Interviewer: What surface does the binder cover?

Designer: A patch of strands, loops and a little helix on a bacterial L,D-transpeptidase, mixing hydrophobic side chains with many positive charges. Every structure and outcome here is computed, and none has been checked by experiment.

Interviewer: The target's sequence is: MKRIEISILNQSLEFADHSKSKTYKVSTSRFGPGEEKDSHRTPRGKHIIRAKIGEGEPYGMIFKGRRPTGQIYNDEVNSNSEDWILTRILWLSGKELGKNRLGNVDTMQRYIYIHGVPDHYDLGSPRSIGCINMFNSDILDLFDQVEVGTEVYIN

The starting 74-residue minibinder is: QSEEEKELELLALLIDIIILERLARRQGRNVQFEQFSEEEVEQAMKFFAEIIASDSEKAEELRKMMAEAEESER

Here is the predicted structure of the unmutated complex.
């Protein structure tokens, strides 16, 4: 059984599949944990991967509106001040009605992803505005091992 | 399971169907999501029809949510 556990305290993502596991460094929201719409916080609790986006796209593909733009992120021409979504997107949906699903506490409707970011970013401390950031090589590795419906627990 | 809980689950299913099926139409093969069964779709559509027939405020709220999901650039 495949599962993911994200620790906001440790800024880590653990993927487990039967007897094997792997831990990745991530960054969650710099505003801390929170489930409410427009809080810019990383939602907690039981989730699943609702959709996998970006299969077949090259490393560093820039996404906007969940669509590949056709452009590859480049440090020389792309601004460091933007919130970049790169390479792959794992779109999360809450599993706990009233806590992270429906109403003003719906992880999916808040567009909370696990996604790649520029390679020069220093991850391992809170810096996002809600999503879970991963290095591009790490999200490629994770993406190829997970499936839609994989459980994701954020604590 | 209470009737209210069942209604909330059907609402969640309806929202998922609307958002994900519309996303798949726009992006094609590079989006992977779980296919909904014909039974799930039928249940959700019956529930949607009931809301539209009986609760105009909730029906308008659902229409706004569907429009936002379809046009989101996030």
């Amino acid at each position: 059984m495949k599962r993911i556990e994200i620790s906001i305290l440790n800024q880590s993502l653990e993927f487990a599949d039967h007897s094997k596991s792997k831990t990745y460094k991530v960054s969650t929201s710099r505003f801390g944990p929170g489930e409410e719409k427009d809080s810019h916080r990383t939602p907690r609790g039981k989730h699943i991967i609702r959709a996998k986006i970006g299969e077949g796209e090259p490393y560093g593909m820039i996404f906007k509106g969940r669509r590949p733009t056709g452009q590859i992120y480049n440090d020389e021409v792309n601004s460091n001040s933007e919130d970049w979504i790169l390479t792959r997107i794992l779109w999360l949906s809450g599993k706990e009605l009233g806590k992270n699903r429906l109403g003003n506490v719906d992880t999916m409707q808040r567009y909370i992803y696990i996604h790649g970011v520029p390679d020069h970013y220093d991850l391992g401390s809170p810096r996002s505005i809600g999503c879970i950031n991963m290095f591009n090589s790490d999200i490629l590795d994770l993406f190829d091992q997970v499936e839609v419906g994989t459980e994701v627990y954020i604590n | 399971q209470s009737e209210e809980e069942k209604e909330l689950e059907l609402l969640a299913l309806l929202i998922d169907i609307i958002i994900l099926e519309r996303l798949a139409r726009r992006q094609g093969r590079n989006v992977q999501f779980e296919q909904f069964s014909e039974e799930e779709v039928e249940q959700a559509m019956k529930f949607f029809a009931e809301i539209i027939a009986s609760d105009s405020e909730k029906a308008e709220e659902l229409r706004k949510m569907m429009a936002e999901a379809e046009e989101s650039e996030r």

Each round makes swaps in the current lead and is compared with it. What do A12V and L23K do in the binder's first helix?

Designer: Predicted affinity falls sharply. A12 rests against target L102 and L23 against target R66, but the variant cannot be placed reliably. Lysine beside arginine may be repelled, though either swap could be responsible.

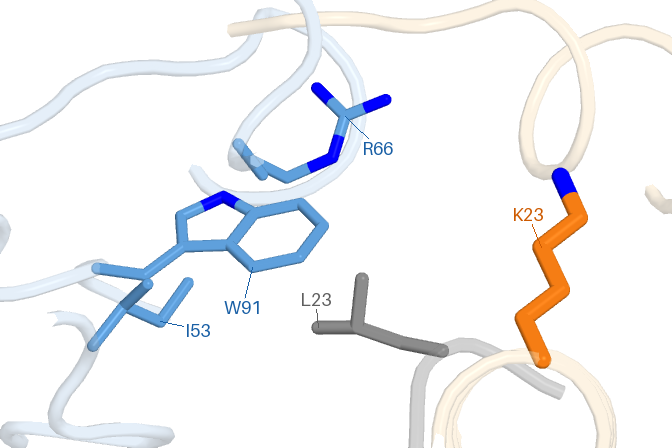
L23K laid onto the earlier pose near target I53, R66 and W91, with the old side chain gray, the new one orange and target residues blue. Here and below, any dashes link polar atoms that lie close in one sampled model; the text counts only contacts that most of the models share.

Interviewer: And V31A, in the loop after that helix?

Designer: It lowers predicted affinity and leaves the pose uncertain. Valine leans on target I53, and alanine is probably too short to keep that hydrophobic contact.

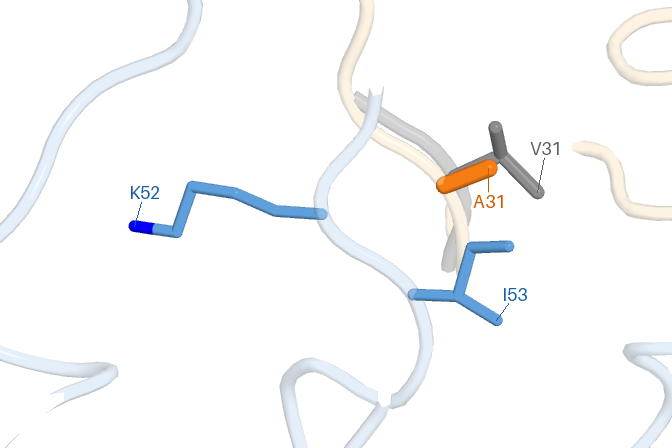
V31A beside target K52 and I53.

Interviewer: What about D16E with L20K in the first helix?

Designer: The predicted fall is steep, with no dependable pose. D16 forms a salt bridge with target R101, while L20 lies against target R50 and M108. Glutamate may overreach, or lysine may bring charge into a greasy spot.

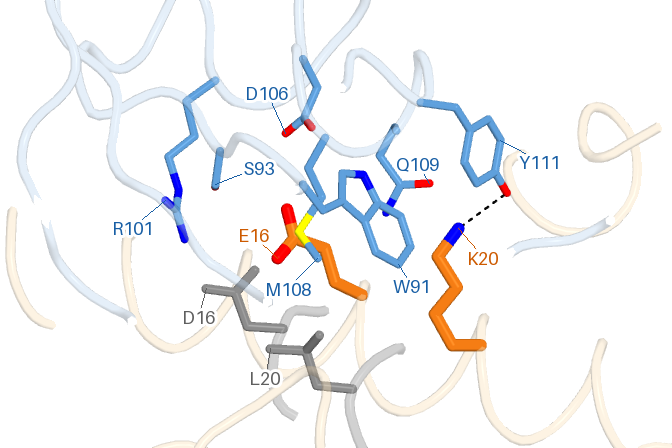
D16E and L20K near target W91, R101, M108 and Q109.

Interviewer: Suppose L20V comes with Q32P in the loop?

Designer: Predicted affinity drops far, and the placement is doubtful. Binder Q32 pairs backbones with target K52 and hydrogen-bonds to target E55. Proline lacks a backbone NH, and valine has less reach than leucine, so both are suspects.

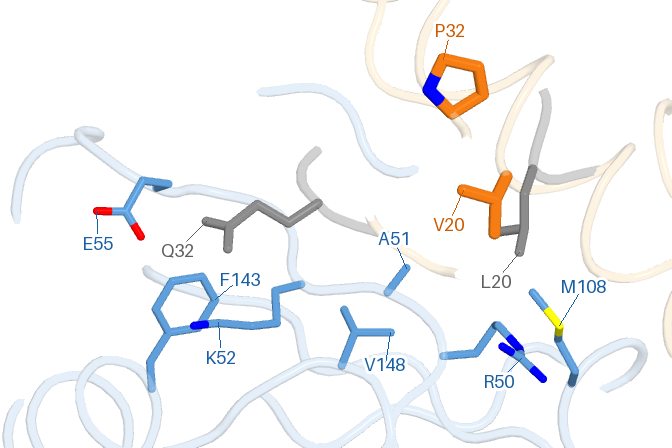
L20V and Q32P near target R50, K52, E55 and M108.

Interviewer: How does M65F fare in the third helix?

Designer: Predicted affinity rises greatly, making this the current lead. Methionine only grazes target Q109, whereas phenylalanine sits against it. Binder E61 also gains a hydrogen bond to the target's G103 backbone, and binder E68 a salt bridge with target K37. The rigid ring may seat the whole helix better.

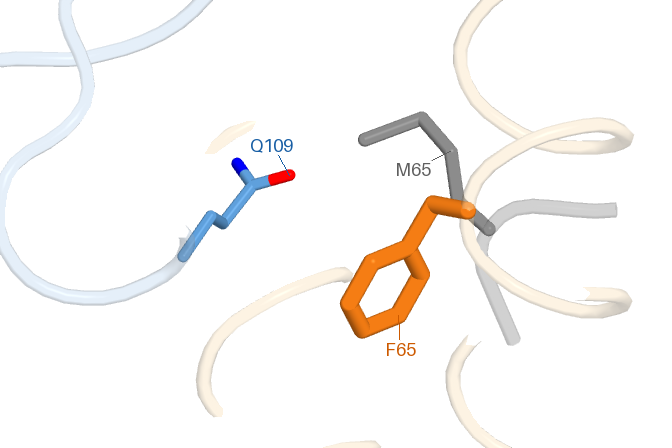
M65F beside target Q109.

Interviewer: Then L8R and R26L, both in the first helix?

Designer: They bring a large fall in predicted affinity. Arginine at 8 loosens the contact with target L102. Leucine at 26 removes a positive charge near target R66 and R67, but forfeits a hydrogen bond to the target's G65 backbone. Those losses may outweigh the relief.

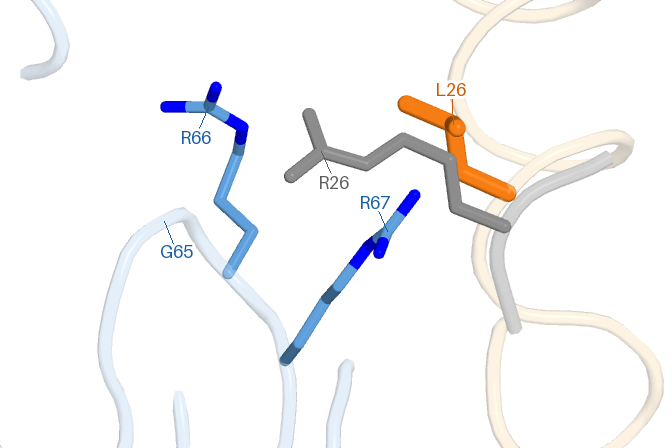
R26L near target G65, R66 and R67.

Interviewer: What about reversing a charge with E61K?

Designer: Predicted affinity plunges, and no trustworthy pose emerges. Glutamate hydrogen-bonds to the target's G103 backbone, presumably as an acceptor, a role lysine's side chain cannot fill.

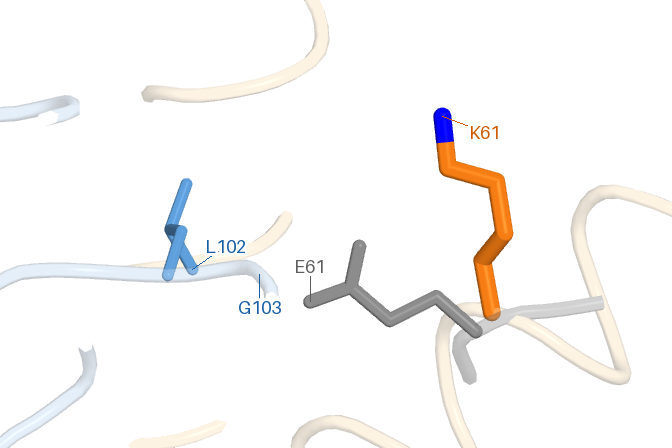
E61K laid onto the earlier pose beside target L102 and G103.

Interviewer: And E73N, in the binder's tail?

Designer: Down goes predicted affinity. The backbone bond to target G65 survives, though binder N30 loses its backbone bond to target E55. The local contacts don't explain the fall, but negative charge may help near this arginine-rich target loop.

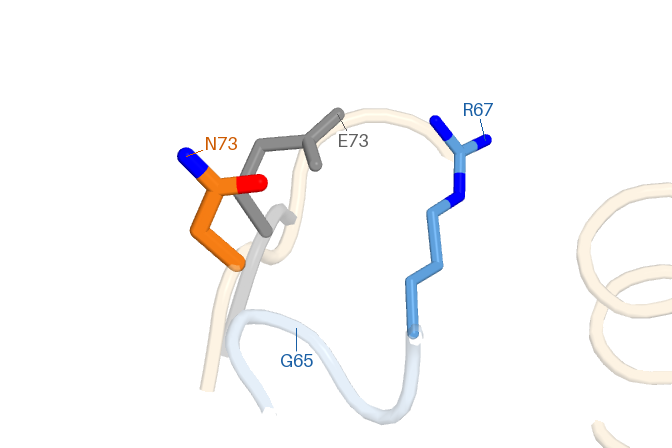
E73N near target G65 and R67.

Interviewer: What does D16Q do?

Designer: Predicted affinity falls a long way. In the current lead, aspartate bridges target R50 and R101, while neutral glutamine merely rests on target M108. Binder L8 and A12 also leave target L102, suggesting that the charge anchors the helix.

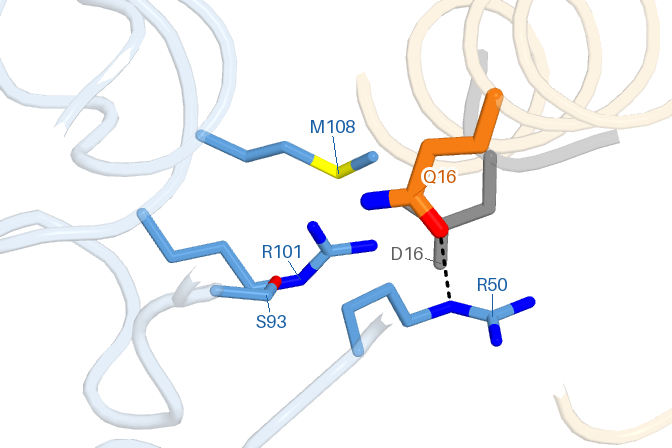
D16Q among target R50, S93, R101 and M108.

Interviewer: And F33Y, adding a hydroxyl in the loop?

Designer: The loss in predicted affinity is large. Either ring contacts target A51, but binder N30 and E61 lose their bonds to target E55 and G103. Perhaps accommodating the hydroxyl shifts the binder.

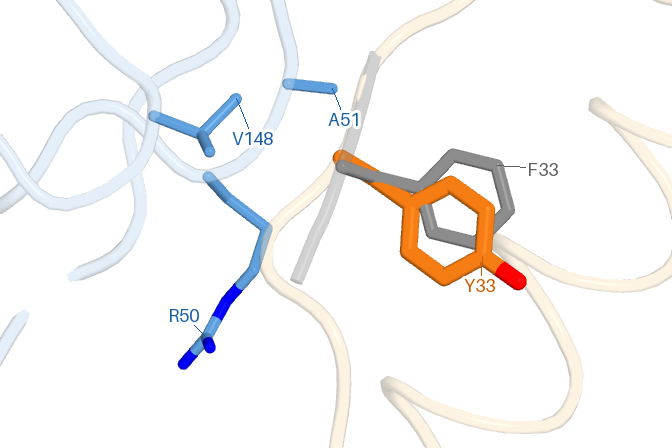
F33Y near target R50, A51 and V148.

Interviewer: How about I19M in the first helix with N30G in the loop?

Designer: Predicted affinity rises, and the pair joins the current lead. Methionine keeps isoleucine's contacts with target W91 and M108 and also reaches target Q109 and Y111. Glycine preserves the backbone bonds to target G54 and E55, although the tail loses some grip. Longer reach or an easier turn could explain the gain.

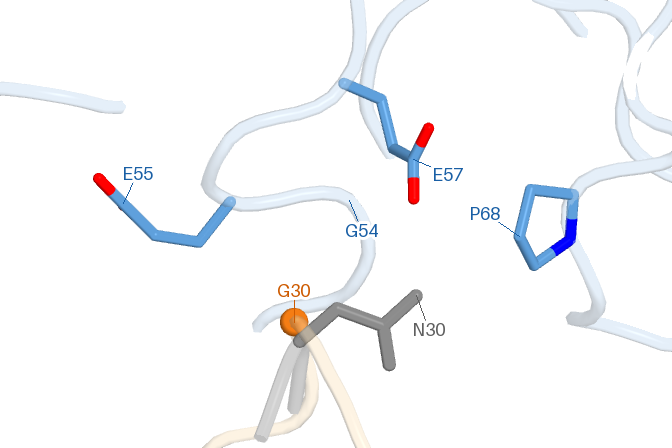
N30G near target G54, E55, E57 and P68.

Interviewer: What of L11Y in the first helix and E68Y in the third?

Designer: Together they reduce predicted affinity. Tyrosine at 11 only brushes target L102, where leucine fits closely, and tyrosine at 68 gives up the salt bridge with target K37. Either loss could matter.

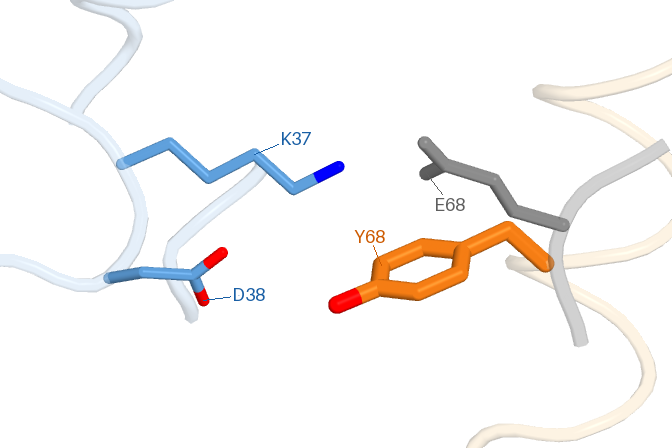
E68Y near target K37 and D38.

Interviewer: And A12K combined with F33Y?

Designer: Predicted affinity falls heavily, and the pose is unresolved. The original residues contact target L102 and A51, respectively. Since F33Y alone is already costly, this says little about lysine.

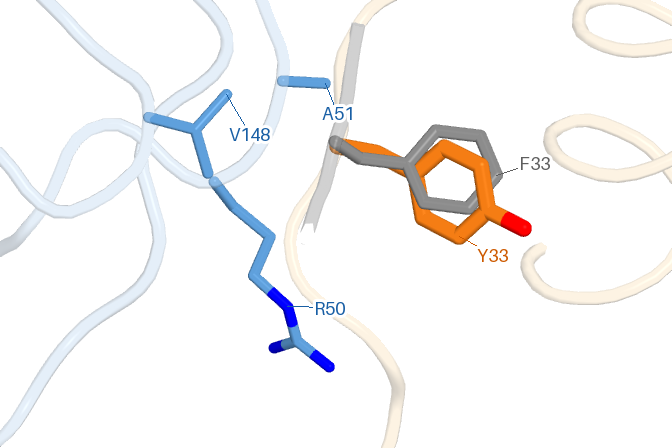
F33Y beside target R50, A51 and V148.

Interviewer: What happens with L8F, plus E34I in the loop?

Designer: There is a steep drop in predicted affinity. Phenylalanine trades target L102 for L97. Isoleucine settles against target V148 but removes an acid that was skimming target R50. New hydrophobic contacts apparently don't make up for what goes.

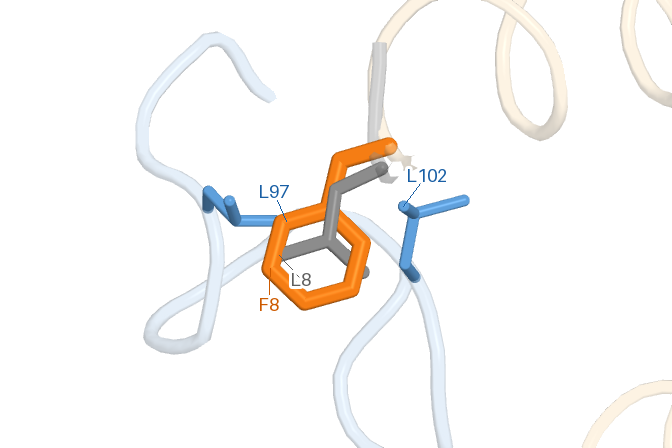
L8F near target L97 and L102.

Interviewer: How about shortening two side chains, with Q27N in the first helix and E73D?

Designer: Predicted affinity climbs, so both enter the current lead. Where glutamine has no lasting partner, asparagine hydrogen-bonds to the target's R66 backbone. Aspartate keeps the tail's charge and restores the backbone bond to target G65, absent since I19M and N30G. Both plausibly help, though neither is tested alone.

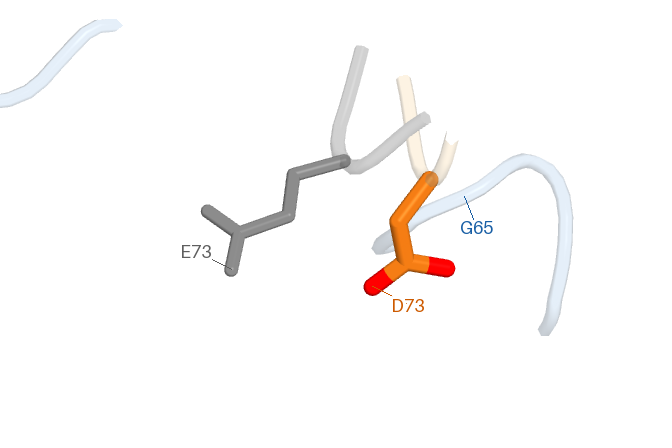
E73D beside target G65, with the old binder laid onto the new pose.

Interviewer: And Q32S with E61Q?

Designer: Predicted affinity declines. Serine keeps the backbone pairing with target K52, but loses the side-chain contact there and the bond to target E55. Glutamine at 61 still bonds to target G103, though without a charge it may hold less firmly.

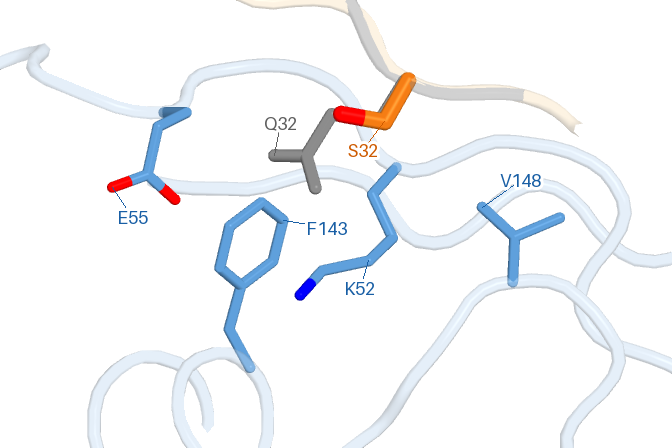
Q32S near target K52, E55, F143 and V148.

Interviewer: What about V41H in the second helix, with E68D?

Designer: Predicted affinity holds about level, and the current lead stays. Neither residue at 41 engages the target consistently, and aspartate keeps the salt bridge with target K37, so either acid seems to serve.

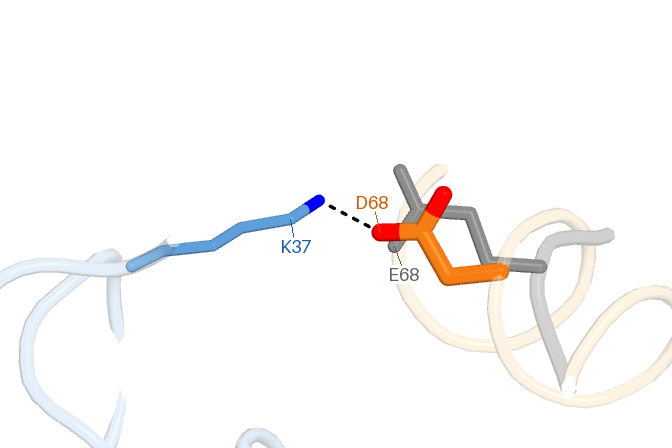
E68D beside target K37.

Interviewer: And A12Q with D55P, in the loop before the third helix?

Designer: Predicted affinity is essentially unchanged, so neither is kept. Glutamine retains target L102, lies along R101 and hydrogen-bonds to Q109, while binder position 55 stays clear of the target. Losses elsewhere, including binder D16's bridge to target R50, may cancel the gains.

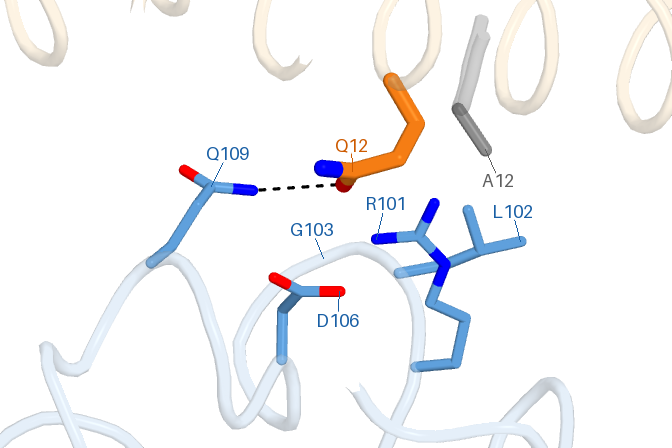
A12Q near target R101, L102 and Q109.

Interviewer: Which design comes out best overall?

Designer: The one carrying M65F, I19M, N30G, Q27N and E73D, with a confidently modelled interface and predicted affinity far above the start.

Its sequence is: QSEEEKELELLALLIDIIMLERLARRNGRGVQFEQFSEEEVEQAMKFFAEIIASDSEKAEELRKFMAEAEESDR

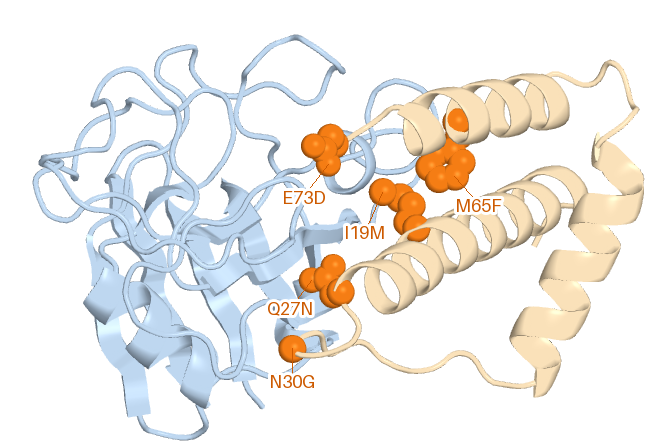
The final complex, with the target pale blue, the binder pale orange and side chains that differ from the start as orange spheres.

Interviewer: So what does this target want from a binder?

Designer: The predictions favor acids facing its positive charges: D16 between target R50 and R101, and either acid at 68 for target K37. They also favor E61 by the target's G103 backbone and an acid at 73.

Hydrophobic contacts carry much of the rest: binder L8 and L11 on target L102, M19, L20 and L23 along the target's W91 and M108 patch, V31 on target I53, F33 on target A51 and F65 on target Q109. Binder N27, G30, Q32 and D73 supply hydrogen bonds to the target's backbone.

The clearest things to avoid are neutralizing binder D16 or E73, reversing E61, trimming V31 and adding a hydroxyl to F33. Positive charges at 8, 20 or 23 and proline at 32 also look unfavorable in the predictions, though each is seen only alongside another swap.